Student: The target is a DUF4367 domain-containing protein from Alicyclobacillaceae: MQMPKEWHEAEVPEGGKLLRKESYEYQTDKGDFDIEVFENMKGEFYAIAVPRDDERLVIYGSNVTTSRALALSVVMEKIERE

The starting nanobody, numbered sequentially along its chain, is: DVQLVESGGGLVQAGGSLGLSCAASGTIARLNVMGWYRQAPGKQREMVATSSSVGIIDYADSAKGRFTISRDNAKNTVYLQMNSLKPEDTAVYYCNYEEIDDAGDFAEYWGQGTQVTVSS

Predicted starting complex, target first:
Amino acid sequence: MQMPKEWHEAEVPEGGKLLRKESYEYQTDKGDFDIEVFENMKGEFYAIAVPRDDERLVIYGSNVTTSRALALSVVMEKIERE
Amino acid sequence: DVQLVESGGGLVQAGGSLGLSCAASGTIARLNVMGWYRQAPGKQREMVATSSSVGIIDYADSAKGRFTISRDNAKNTVYLQMNSLKPEDTAVYYCNYEEIDDAGDFAEYWGQGTQVTVSS
Repeated sequence: MQMPKEWHEAEVPEGGKLLRKESYEYQTDKGDFDIEVFENMKGEFYAIAVPRDDERLVIYGSNVTTSRALALSVVMEKIERE
Repeated sequence: DVQLVESGGGLVQAGGSLGLSCAASGTIARLNVMGWYRQAPGKQREMVATSSSVGIIDYADSAKGRFTISRDNAKNTVYLQMNSLKPEDTAVYYCNYEEIDDAGDFAEYWGQGTQVTVSS
């Protein structure tokens, strides 16, 4: 069995979805946040940020974007404004 | 709306260097990403390097160590310095601008592209 060289080239069974996740800790003077960025096989991204001290009360999300940087920038901006 | 003006490109020998620039004008959202994508004949367009308005930078593996993206937020201009060029870097290079506008909507704009040709 041979693994694909690029994760976007993996065969996904009909009806399934494969997403790649990257995790970040974003530390600010207002608190710390856990951020996850999800990438689908079409190269689209979205991010979710959850406060470490207050995970269940506030969740920030990005739009679907075509770059990782914009998804991250959106959630970081939402954190800074609120 | 956003307009992109690309410059740079051209023909260069393997091992040489080129600089690209792209200036964005119009209504520029605070949250944006500018960067460079390239497409060689018969290949899919691929990301080369991106820089966000808040300082996040990404490079494709093929660009790391040879290409440097930089950004002037005051001019809404992104630059790509390409060093140690190889024939496989031959492609049309496109400036890309992505933003989340004041209404929270995603928008994307592309430049016309500039040819980079690296001869062996």

Tutor: However plausible they seem, all the structures and binding effects here are computed, not measured.

Student: Evaluate N32I in the binder's CDR1: better, worse, or equivalent?

Tutor: A worse binder, by prediction. Neither the starting design nor this variant docks convincingly, so contacts can't explain the difference.

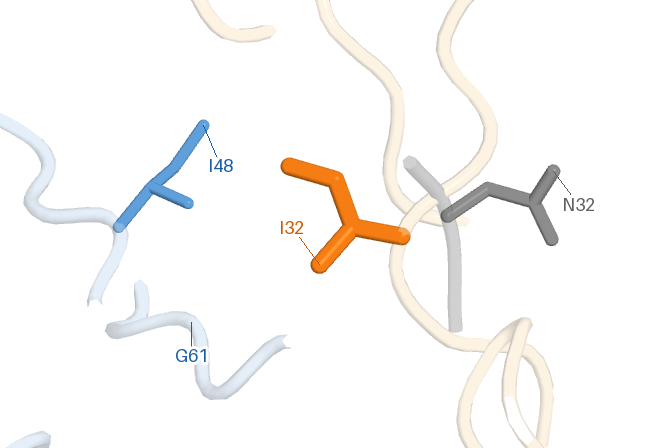
N32I near target I48 and G61, with the parent overlaid on the variant's pose, the old side chain gray, the new one orange and target residues blue. Each close-up shows one of several predicted models, with close polar atoms joined by dashes; a bond that most other predictions lack is treated as absent in the text.

Student: Would you expect S52L with I57V, in CDR2, to help engagement?

Tutor: No, they are predicted to hinder it. Position 52 turns hydrophobic and 57 shrinks, but no reliable pose emerges.

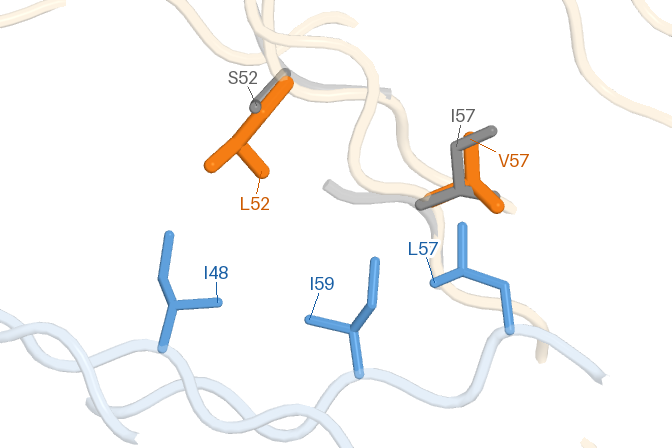
S52L and I57V, parent overlaid, with target I48, L57 and I59.

Student: Your verdict on F106D in CDR3: a help, a hindrance, or neither?

Tutor: A predicted hindrance. A negative charge replaces an aromatic ring, and the binder's placement stays uncertain.

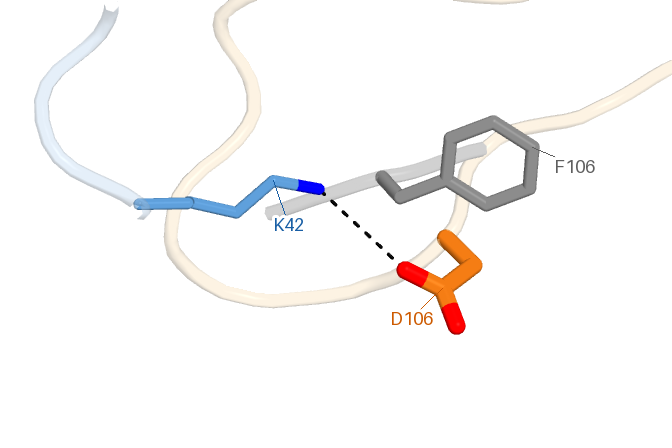
F106D, parent overlaid, with target K42.

Student: Evaluate N32D against the parent.

Tutor: Worse, as modelled. Aspartate keeps asparagine's shape and adds charge, but there are no trustworthy contacts to interpret.

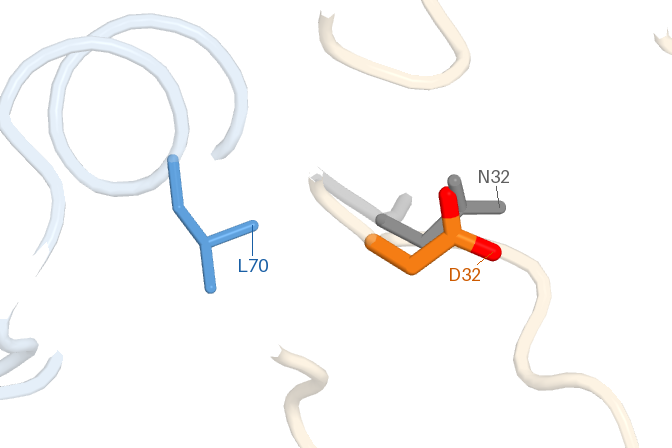
N32D with target L70.

Student: Should I56D in CDR2 with E98Y in CDR3 help?

Tutor: No, weaker binding is expected. One adds an acid and the other removes one; with docking unresolved, I can't blame either.

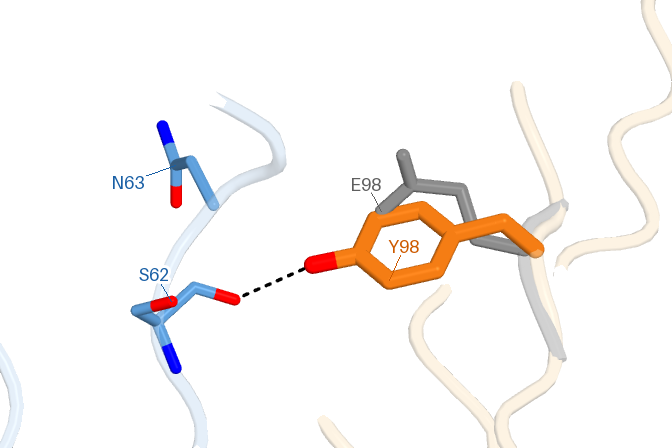
E98Y, parent overlaid, with target S62 and N63.

Student: What is your verdict on I56W with I57D?

Tutor: A hindrance, computationally. A bulky ring beside a new charge still gives no dependable pose.

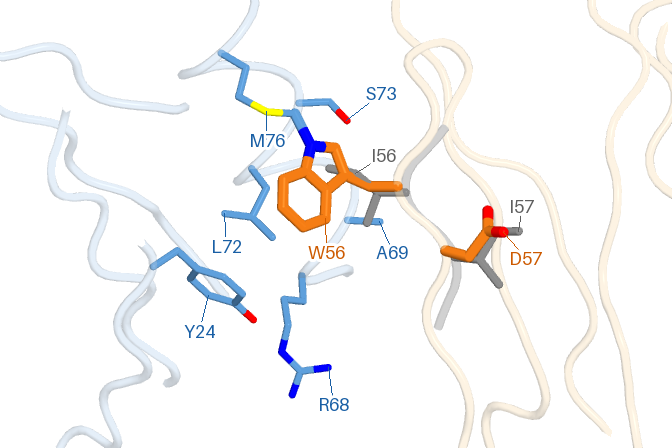
I56W and I57D with target Y24, R68, A69, L72, S73 and M76.

Student: Evaluate G104Q with F106L, both in CDR3.

Tutor: A worse predicted binder. The loop loses a flexible glycine and a ring, and its contacts remain unknown. The starting design is still the parent.

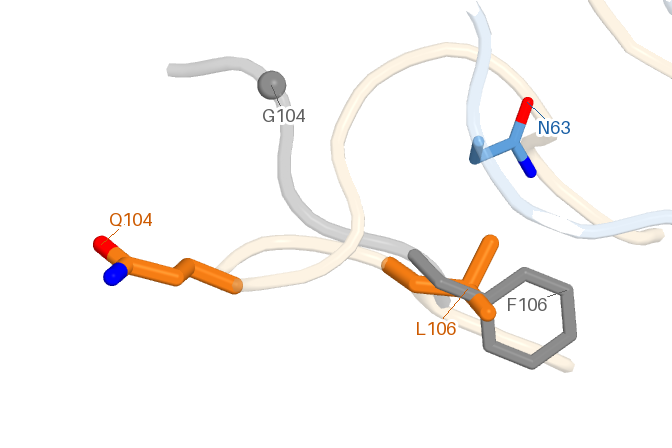
F106L and G104Q, parent overlaid, with target N63.

Student: Would you expect V33A in CDR1 with I100V in CDR3 to help?

Tutor: Yes, they are predicted to help, and a credible pose appears. Binder A33 grazes target S67 and L70, while V100 rests against L70 and V74 on a target helix. Smaller side chains may let that helix settle closer, though neither edit is tested alone. This becomes the parent.

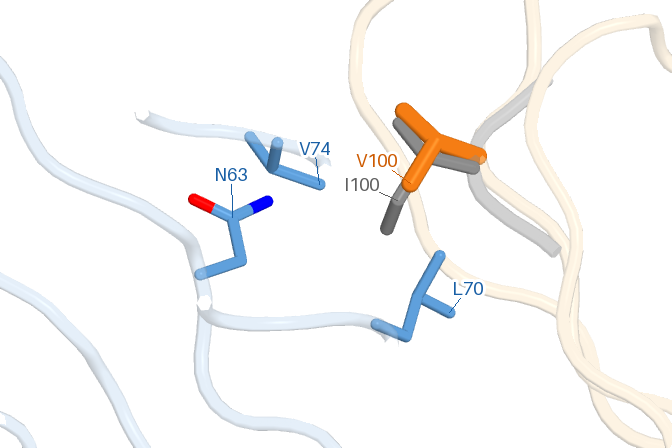
I100V with target N63, L70 and V74.

Student: And your verdict on E98F?

Tutor: A large predicted hindrance. In the parent, E98 hydrogen-bonds to the backbone of target T66 and S67 and to T66's side chain, and packs against T66 and L70. Phenylalanine's ring cannot make those bonds, which probably explains why the pose becomes unreliable. E98 stays.

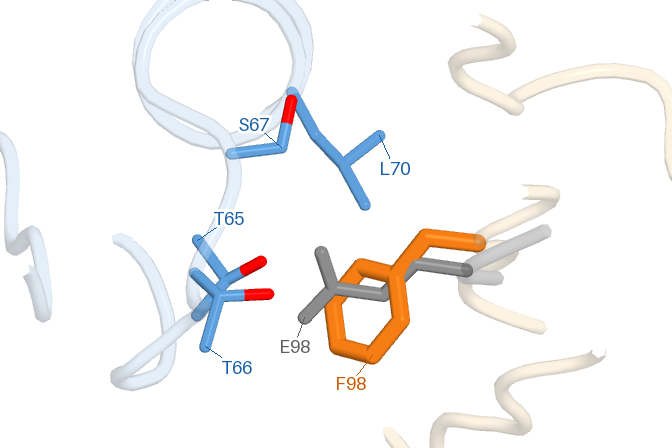
E98F with target T65, T66, S67 and L70.

Student: Evaluate V54L in CDR2 with E99Q in CDR3.

Tutor: A better binder, by prediction, and the new parent. Position 54 lies against target S73 both before and after, and 99 still only brushes L70. Binder T50 gains contact with target S67, while V100 loses L70. These shifts don't clearly explain the gain.

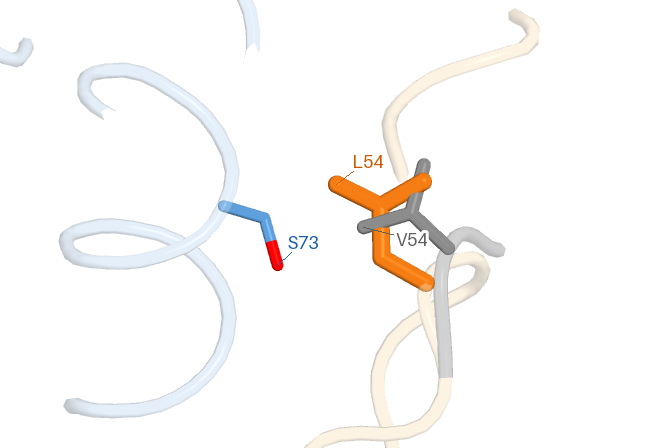
V54L with target S73.

Student: Would L31I with A33V, in CDR1, help engagement?

Tutor: No, they should hinder it greatly, as modelled. Position 31 adds target S73 to V74 and E77, position 33 adds A69 to L70, and V100 regains L70. But binder T50, S52 and F106 lose their packing against target S67, A69 and N63, respectively. The two beta-branched residues may wedge the helix away from the rest of the binder. The parent stands.

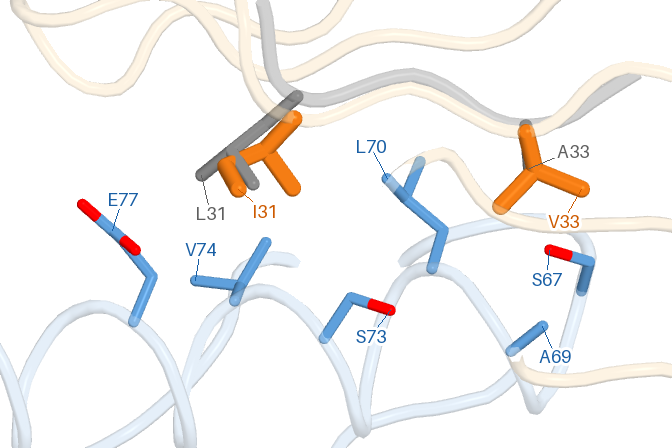
L31I and A33V with target S67, A69, L70, S73, V74 and E77.

Student: Could you give me your verdict on F106Y?

Tutor: A predicted help. The ring still packs against target N63, T65 and L70, and tyrosine adds a hydrogen bond to T66. Its hydroxyl seems well suited to the polar loop leading into the helix. Y106 carries forward.

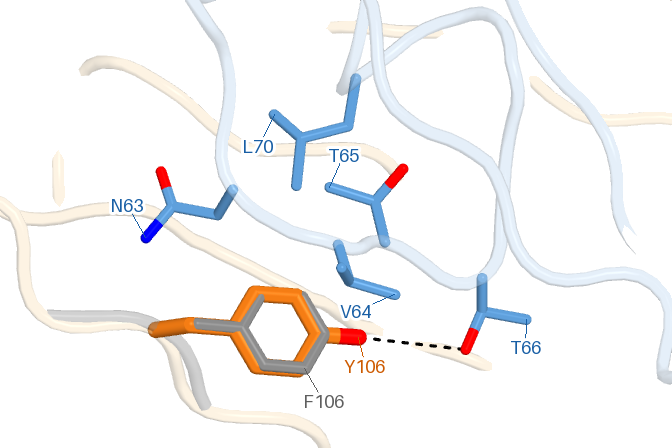
F106Y with target N63, V64, T65, T66 and L70.

Student: Evaluate I56P with D58E, in CDR2.

Tutor: A far worse predicted binder. I56 contacts target A69 and L72, whereas proline reaches only A69. E58 keeps the salt bridge to target R68 but loses aspartate's hydrogen bond to the A69 backbone. Lost packing, proline's rigidity or the longer acid could each be responsible. Neither edit is kept.

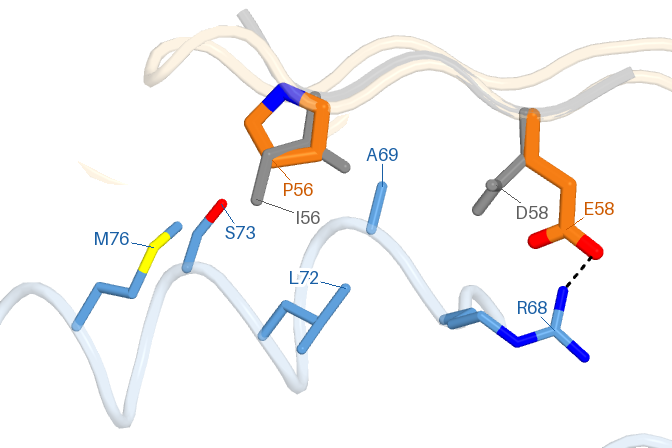
I56P and D58E with target R68, A69, L72, S73 and M76.

Student: Would you expect A29S in CDR1 with E108A in CDR3 to help?

Tutor: Yes, they are predicted to help. Position 29 has no persistent target contact either way. Alanine gives up E108's hydrogen bond to target T66, while binder E98 picks one up to that threonine. Perhaps two acids were competing there, though A29S may contribute too. Both edits join the parent.

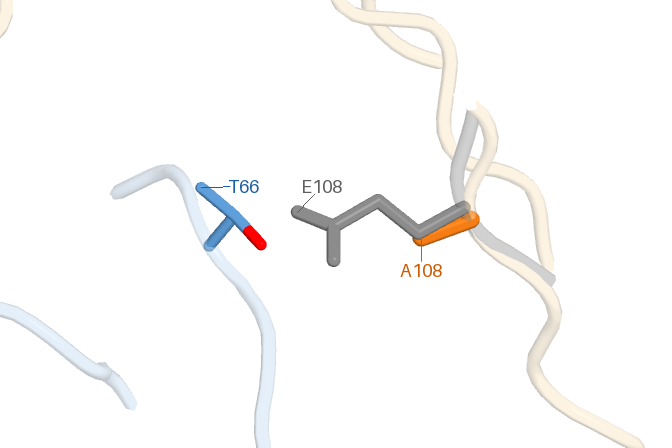
E108A with target T66.

Student: Your verdict on D58S with Y106A?

Tutor: A major hindrance, in the prediction. Serine loses the salt bridge to target R68 and only skims R68 and A69. Alanine just grazes target N63, giving up tyrosine's packing and hydrogen bonds to T66. Binder E98 also loses a bond to S67. New contacts from E98 to target T65 and from V100 to L70 apparently can't compensate, so the parent stays.

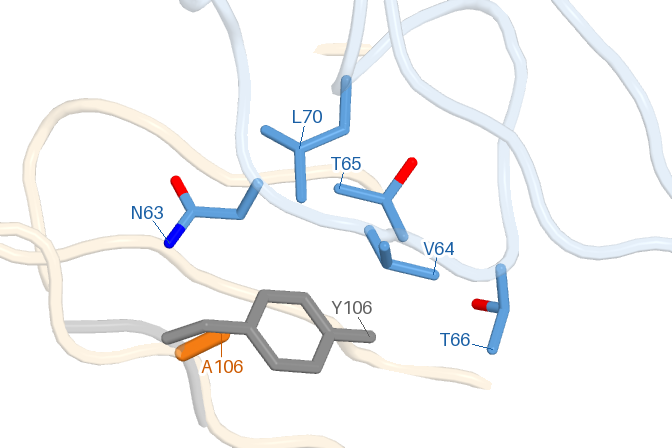
Y106A with target N63, V64, T65, T66 and L70.

Student: Evaluate Y106M.

Tutor: A worse binder, as computed. Methionine keeps contact with target N63 but loses T65, L70 and the hydrogen bonds to T66, although binder E98 now touches T65. A flexible hydrophobic chain seems a poor substitute for a ring bearing a hydroxyl. Y106 stays.

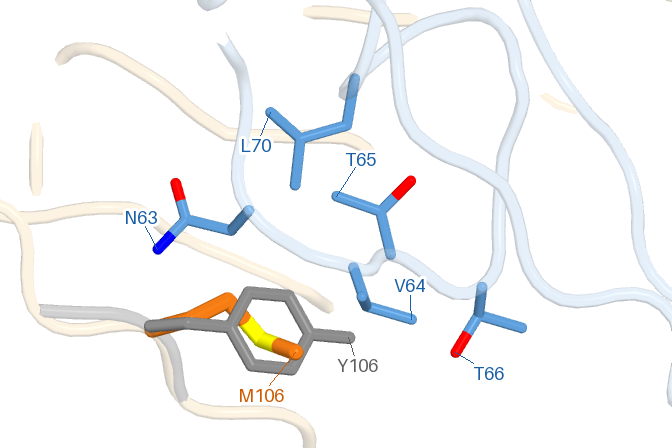
Y106M with target N63, V64, T65, T66 and L70.

Student: Which design is best overall?

Tutor: The one carrying A29S, V33A, V54L, E99Q, I100V, F106Y and E108A: DVQLVESGGGLVQAGGSLGLSCAASGTISRLNAMGWYRQAPGKQREMVATSSSLGIIDYADSAKGRFTISRDNAKNTVYLQMNSLKPEDTAVYYCNYEQVDDAGDYAAYWGQGTQVTVSS

It is predicted to bind far better than the starting design, with moderate confidence in the interface.

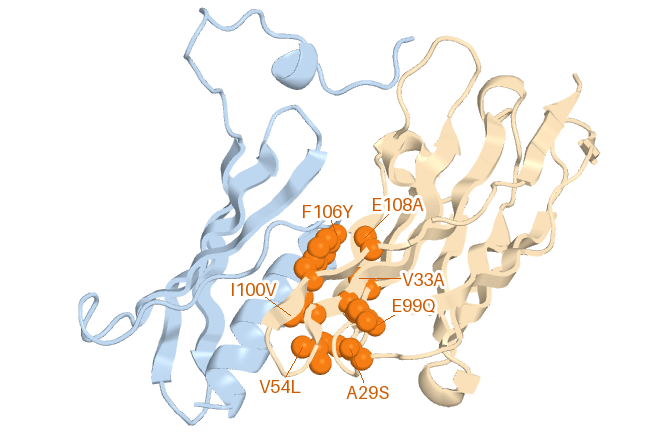
The final complex, with the target pale blue, the binder pale orange and side chains that differ from the start as orange spheres.

Student: So what does this target want from a binder?

Tutor: The predictions favor a polar grip on the target's N63–S67 loop and snug packing along its R68–E77 helix.

At the loop, the clearest evidence supports binder E98, whose carboxylate hydrogen-bonds to target T66 and S67, and Y106, which both packs and bonds to T66 and outperforms phenylalanine and methionine. Binder framework residues Y37 and W110 also meet T66, T50 lies against S67, and G104's backbone bonds to N63.

Along the helix, the favored binder has small hydrophobic side chains, A33 against target L70 and V100 against V74, with the larger L31, L54 and I56 covering L72, S73, V74 and E77 between them. Binder S52 hydrogen-bonds to target S73. Salt bridges sit at either end, binder D58 with target R68 and binder R30 with target E77. These preferences are less certain, since they rest on paired edits or on contacts alone.

The predictions argue against phenylalanine at binder position 98 and losing the ring at 106. They also disfavor, as pairs, beta-branched residues at 31 and 33, and proline at 56 with a longer acid at 58.